# Fitting a minibinder to a sheet of mixed chemistry

A protein surface that mixes oily side chains with charged ones poses an awkward problem. Covering the oily groups is favorable, but any charge pulled out of water along the way needs a new partner. Our target, a phage-related protein from Enterobacterales, offers such a site: a set of strands where valine, phenylalanine, methionine and leucine lie among acidic residues.

The target sequence, possibly one domain of the protein: MRMSGGYSFTIAPQGFIKKASPIININSDGSFITNDESEGATVTRVAQGEYFIEGVLGFNSDAGWGGVDGGIEIPLDVNKQPLIWVDSEVMEDGSILVRTYHRTHPNAPKFARNDIDGYKDGDPIDIPDGRFISVRVQMPEQSIYNVRMREMEEAQKAEEECRQKEEENQDINSAPEIDN

The starting minibinder, 73 residues long: QPPYFGPGPSRLSPEQKYRRHKLLKKYVIIRFGVKPDSEMGRLLQEFMEYIKQGDDENAKRAMNRFLRIAEAQ

The binder meets the target mainly through its first helix, with help from an N-terminal loop and its third helix. Each mutant is compared with the parent sequence, meaning the best design up to that point. All structures and binding verdicts here are predictions from modeled interfaces, not measurements.

## 1. V28L

Binder residue V28, on the first helix, only grazes the target's V46. With leucine in its place, the mutant is expected to be a stronger binder, and it becomes the parent sequence.

L28 rests against target V46. Its extra carbon probably closes a gap between two nonpolar surfaces.

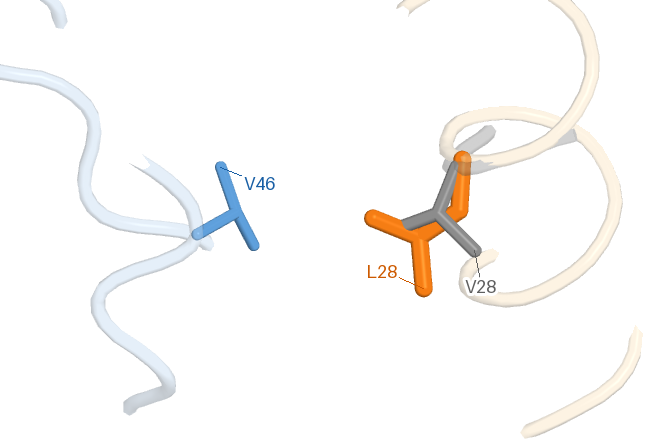
V28L beside target V46, with the old side chain in gray, the new one in orange and the target in blue. Only one of the repeated predictions is pictured each time, with dashes for its possible hydrogen bonds; only those that persist from model to model count as bonds in the text.

## 2. R20E

On the first helix, R20 donates a hydrogen bond to the backbone of target G40 and lies against target E54. Replacing it with glutamate greatly reduces predicted binding, so the parent sequence stands.

The mutant has no reliable bound position to inspect. Plausibly, glutamate cannot supply arginine's hydrogen bond, and its negative charge is unwelcome beside target E54.

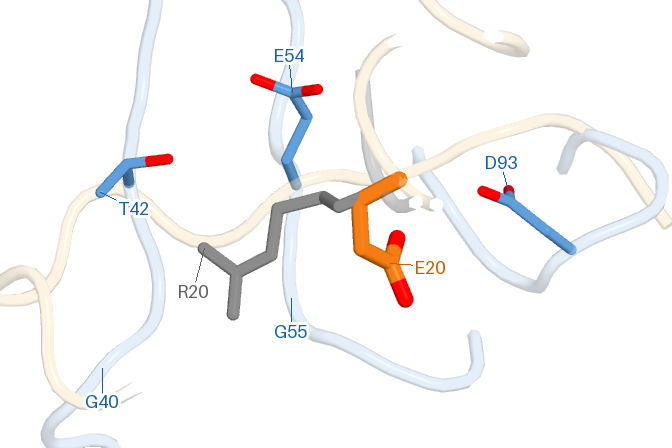
R20E laid onto the parent's pose, with target G40, T42, E54, G55 and D93.

## 3. G6S

G6, in the binder's N-terminal loop, makes no consistent contact with the target. A serine here outperforms the glycine in silico and is carried forward.

S6 nestles against the target's F32. A small side chain may add contact without crowding, and it may also make the loop less floppy.

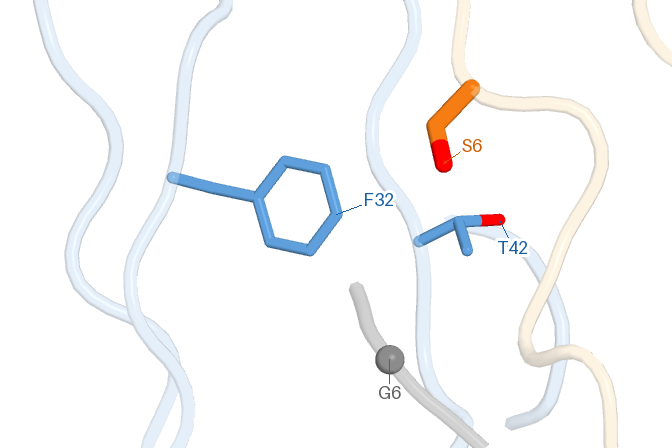
G6S near target F32 and T42, with the old binder laid onto the new pose.

## 4. F32G

The binder has its own F32, on the first helix, which brushes target V46 and A47. Cutting it back to glycine gives what is expected to be a much weaker binder, and phenylalanine stays.

No convincing complex emerges. Such light contacts hardly explain so large a loss; the ring may support the binder's own fold, and glycine tends to destabilize helices.

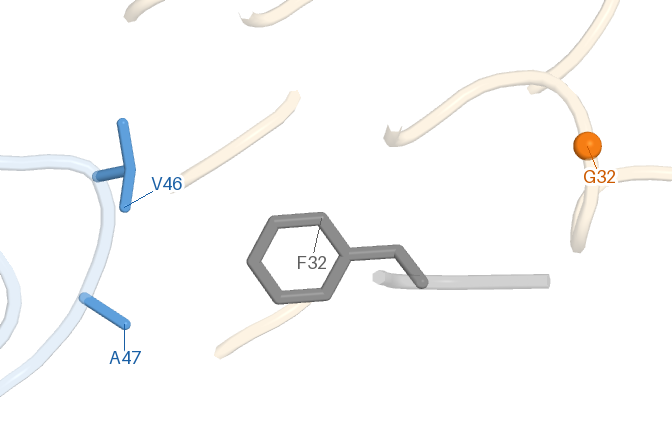
Binder F32G superimposed on the parent's pose, beside target V46 and A47.

## 5. L28Y and F32E

Two first-helix residues change together: L28, which sits against target V46, becomes tyrosine, and F32, at the edge of target V46 and A47, becomes glutamate. The pair underperforms badly in silico, and neither is kept.

The binder docks differently, with Y28 touching target I23 and hydrogen bonding to target S134, while E32 hydrogen bonds to target S21. Added bulk and charge may suit the original nonpolar patch poorly, though their effects cannot be separated. New hydrogen bonds alone do not signal a better design.

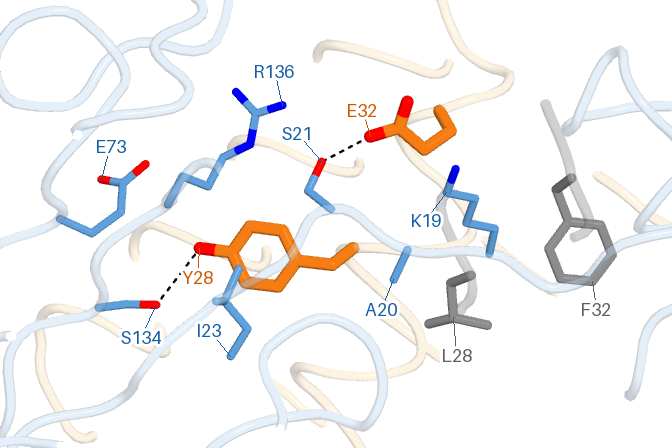
L28Y and F32E with the old binder laid onto the new pose, among target residues including S21, I23 and S134.

## 6. Y4T

In the parent sequence, loop residue Y4 leans on target G30 and S31 and forms a backbone-to-backbone hydrogen bond with target R45. With threonine here, predicted binding is essentially unchanged, and the parent keeps its tyrosine.

T4 makes a hydrogen bond to the backbone of target D29. The loop seems able to trade one modest attachment for another.

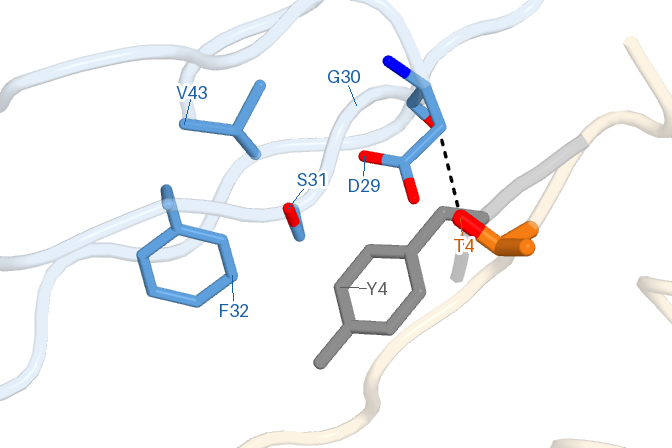
Y4T with target D29, G30, S31, F32 and V43.

## 7. R20I

Isoleucine replaces the binder's R20, which reaches the backbone of target G40 and rests on target E54. This mutant is expected to be a far weaker binder and is set aside.

Its placement on the target is uncertain. Because isoleucine is neutral, the repulsion proposed for R20E cannot be the whole story at this position. Losing arginine's reach, positive charge and hydrogen bonding would explain both results.

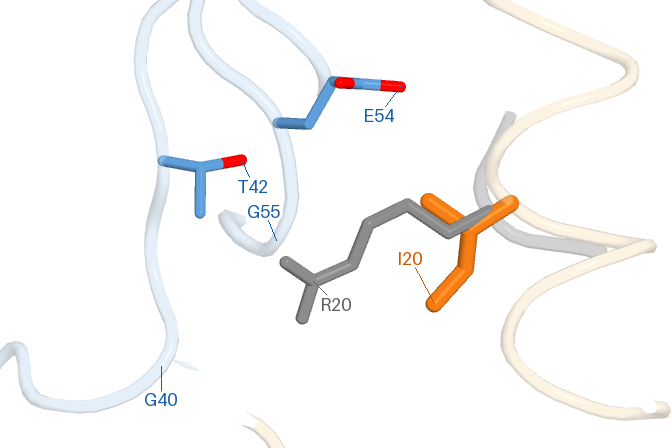
R20I overlaid on the parent's pose, with target G40, T42, E54 and G55.

## 8. L67V

From the binder's third helix, L67 touches target V46. Predicted binding is reduced when it is shortened to valine, so leucine remains.

V67 still meets target V46, and binder E71 gains a salt bridge to target R45, so the contacts do not explain the decline. Valine may fit less snugly, and its branching next to the backbone is less favorable in a helix.

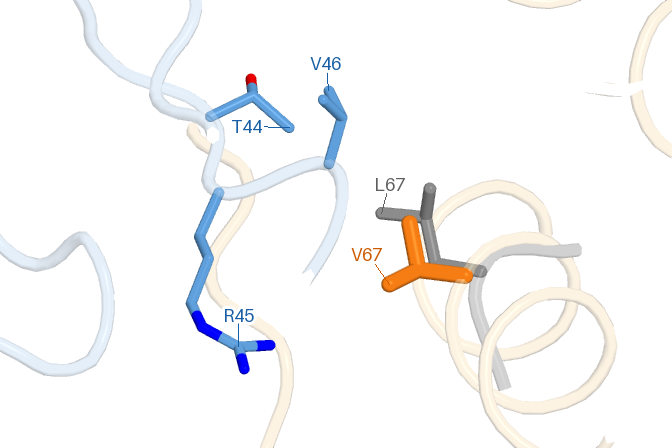
L67V alongside target T44, R45 and V46.

## 9. L23T and L24V

These neighboring leucines belong to the first helix. L23, which covers target M91, E92 and D93, becomes threonine, while L24, which contacts target F52 and E54, becomes valine. Predicted binding is improved, and both replacements enter the parent sequence.

T23 stays against target M91 and D93 and adds a hydrogen bond to that aspartate. V24 keeps both of the leucine's partners. Elsewhere, binder Y4 loses its backbone bond to target R45, binder K26 its salt bridge to target E92, and binder Y27 its contact with target M91.

A hydroxyl plausibly suits this acidic edge better than a hydrocarbon does, and smaller side chains may let the helix settle differently. Neither replacement can take the credit alone.

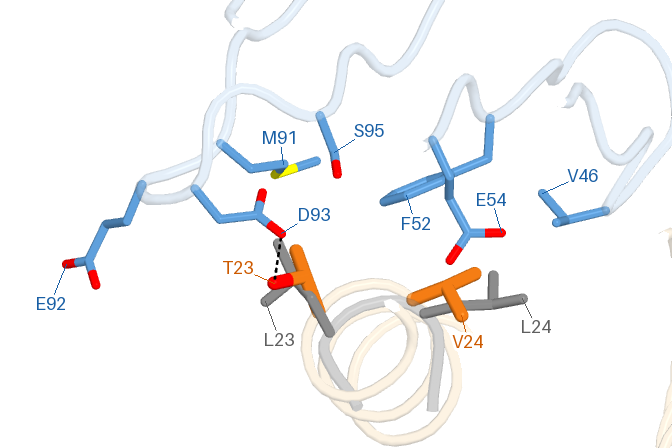
L23T and L24V among target residues including F52, E54, M91, E92 and D93.

## 10. R20M

In the updated parent sequence, R20 hydrogen bonds to target T42 as well as the G40 backbone, and still lies along target E54. A methionine replacement underperforms by a wide margin in silico and is dropped.

No dependable binding geometry is found. Methionine is long and flexible, so the result suggests that length is not enough without arginine's charged, hydrogen-donating tip.

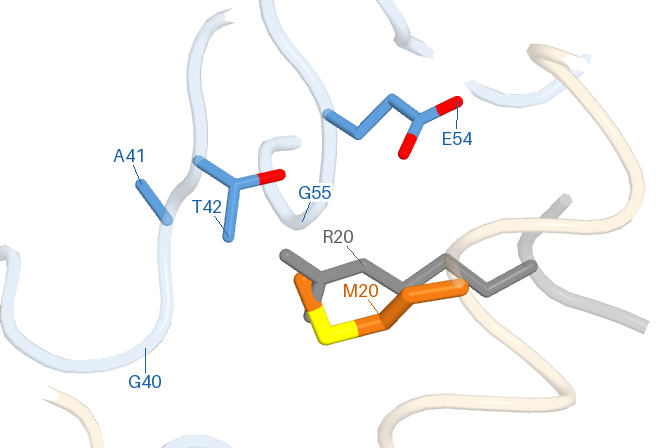
R20M placed on the parent's pose, with target G40, A41, T42, E54 and G55.

## 11. L67M

Here L67, the third helix's contact with target V46, becomes methionine. The mutant is expected to be a much weaker binder, leaving the parent sequence as it is.

M67 touches target V46 too, so the contacts again offer no explanation. Taken with L67V, this suggests that leucine's particular shape matters, either at the interface or in holding the binder's helices together.

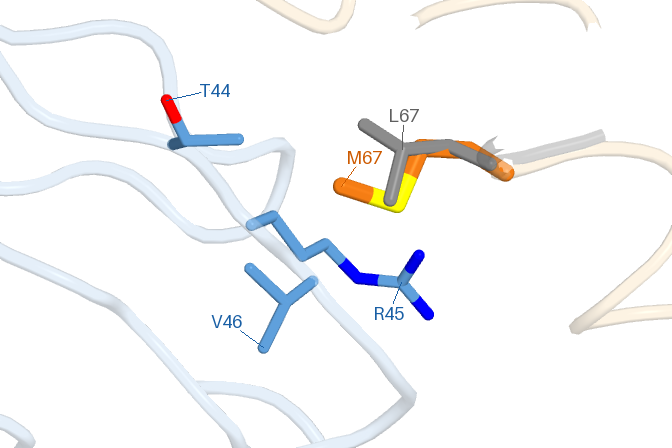
L67M next to target T44, R45 and V46.

## 12. Y4L and H21K

Loop residue Y4, now only skimming target V43, T44 and R45, becomes leucine. On the first helix, H21, a hydrogen-bond partner of target E54, becomes lysine. Together they sharply reduce predicted binding, and neither is retained.

L4 finds no lasting contact. K21 lies against target E54 and forms a salt bridge with it, but binder R20 loses its own contact with that glutamate. The lysine may be displacing the arginine. The earlier tolerance of Y4T also points toward H21K, although that was a different residue in a different parent, and Y4L may contribute.

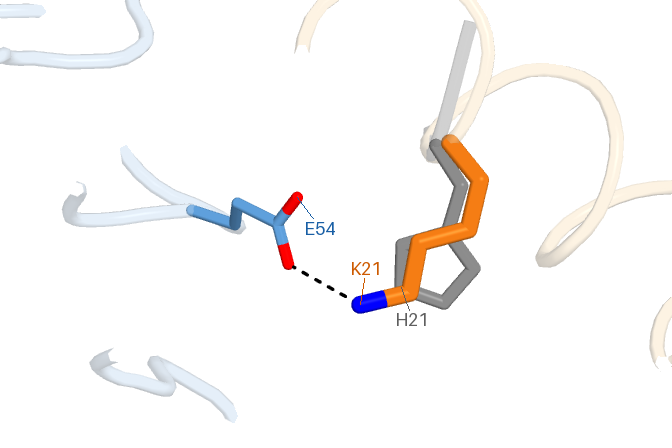
The H21K replacement beside target E54.

## 13. R20I and V24L

This mutant swaps out R20, with its links to target G40, T42 and E54, for isoleucine. It also returns V24, which sits on target F52 and E54, to leucine. In silico it heavily underperforms the parent sequence, which is kept.

The binder has no well-defined place on the target. Leucine at position 24 is compatible with the earlier complexes, whereas R20I alone is damaging in mutant 7, so the missing arginine is the likelier cause.

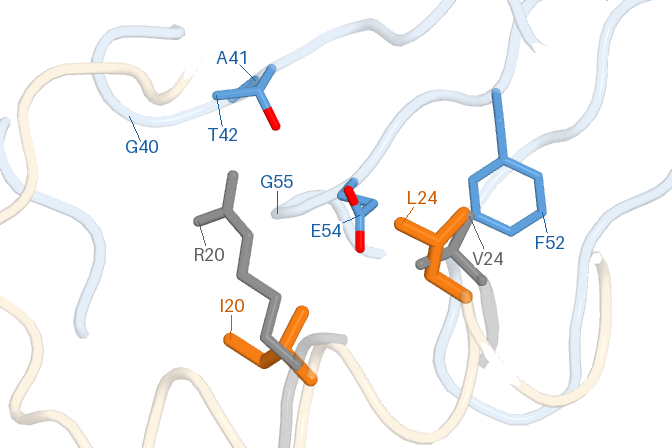
R20I and V24L laid onto the parent's pose, with target residues including G40, T42, F52 and E54.

## 14. S6L

The binder's loop residue S6 lies against target T42 in the current parent sequence. Enlarging it to leucine leaves predicted binding greatly reduced, so serine stays.

There is no trustworthy complex from which to read contacts. With serine favored over both glycine and leucine, the site may have room for only a small side chain, or may prefer a polar one.

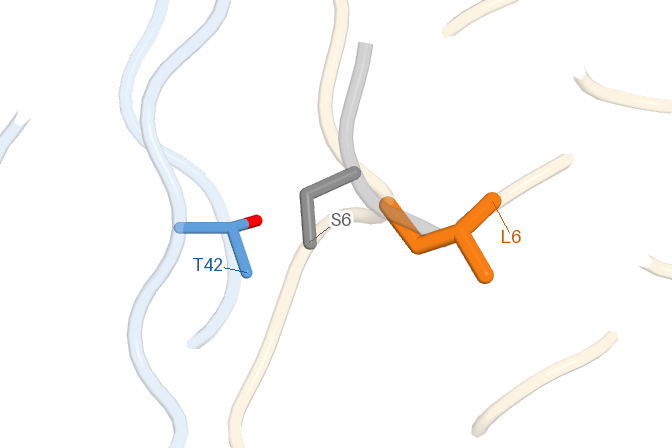
S6L superimposed on the parent's pose, next to target T42.

## 15. R20I

Isoleucine replaces R20 on its own, this time in the parent carrying T23 and V24, where the arginine engages target G40, T42 and E54. The result is expected to be a far weaker binder and is not adopted.

The binder shifts to a different pose, in which I20 has no stable partner on the target. This supports the idea that arginine helps fix the helix in place, and shows that V24L is not needed for a large loss like that of mutant 13.

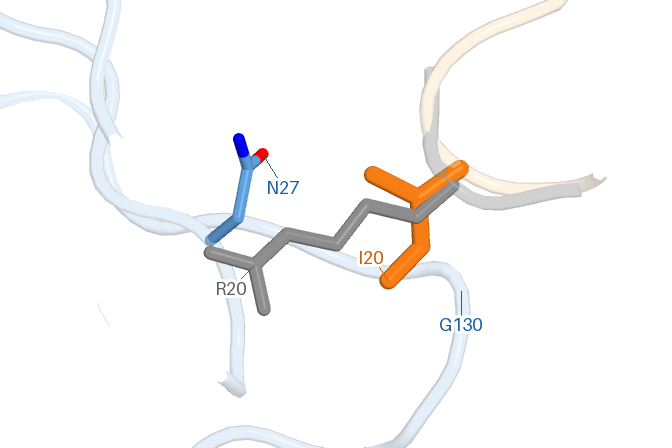
R20I with the old binder laid onto the new pose, showing target N27 and G130.

## What this target wants from a binder

The best design overall is mutant 9, which carries G6S, L23T, L24V and V28L. It is expected to be a much stronger binder than the starting design, and its interface is modeled with confidence.

Its sequence: QPPYFSPGPSRLSPEQKYRRHKTVKKYLIIRFGVKPDSEMGRLLQEFMEYIKQGDDENAKRAMNRFLRIAEAQ

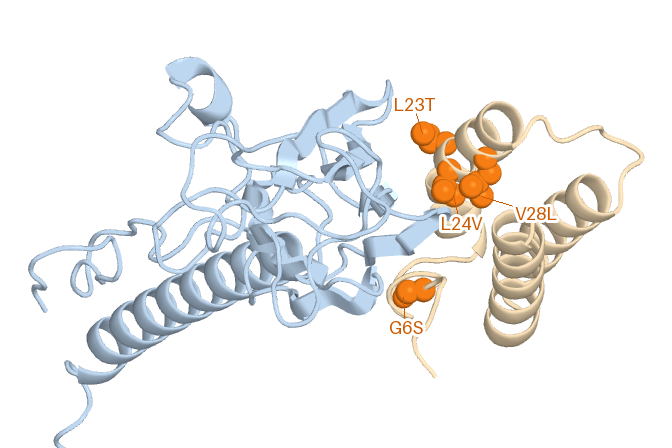
The whole final complex, with the target in pale blue, the binder in pale orange and side chains that differ from the start as orange spheres.

The predictions most clearly favor arginine at binder position 20, where it hydrogen bonds to target G40 and T42 and lies against target E54. Other polar groups on the first helix answer the target's acids: binder H21 pairs with target E54, binder T23 with target D93, and binder Y27 and R31 with target E50. Positions 27 and 31 are never varied, so their value is inferred from the structure alone.

The nonpolar contacts appear to depend on fit. Leucines at binder positions 28 and 67 are favored against target V46, while binder V24 and Y27 cover target F52, with the tyrosine also reaching target L97. The smaller residues at positions 23 and 24 are supported only as a pair. In the binder's loop, serine is preferred at position 6, F5 meets target T44, P9 meets target G40 and I144, and position 4 can tolerate threonine.

The predictions argue against making binder position 20 acidic or nonpolar, putting a bulky residue like leucine at 6, stripping the binder's F32 to glycine, or treating valine and methionine as stand-ins for L67. They also disfavor the pairs L28Y with F32E and Y4L with H21K, despite the new polar contacts those make. What they favor is closely fitted hydrocarbon over the target's oily patches, with hydrogen-bonding partners for the acids in between.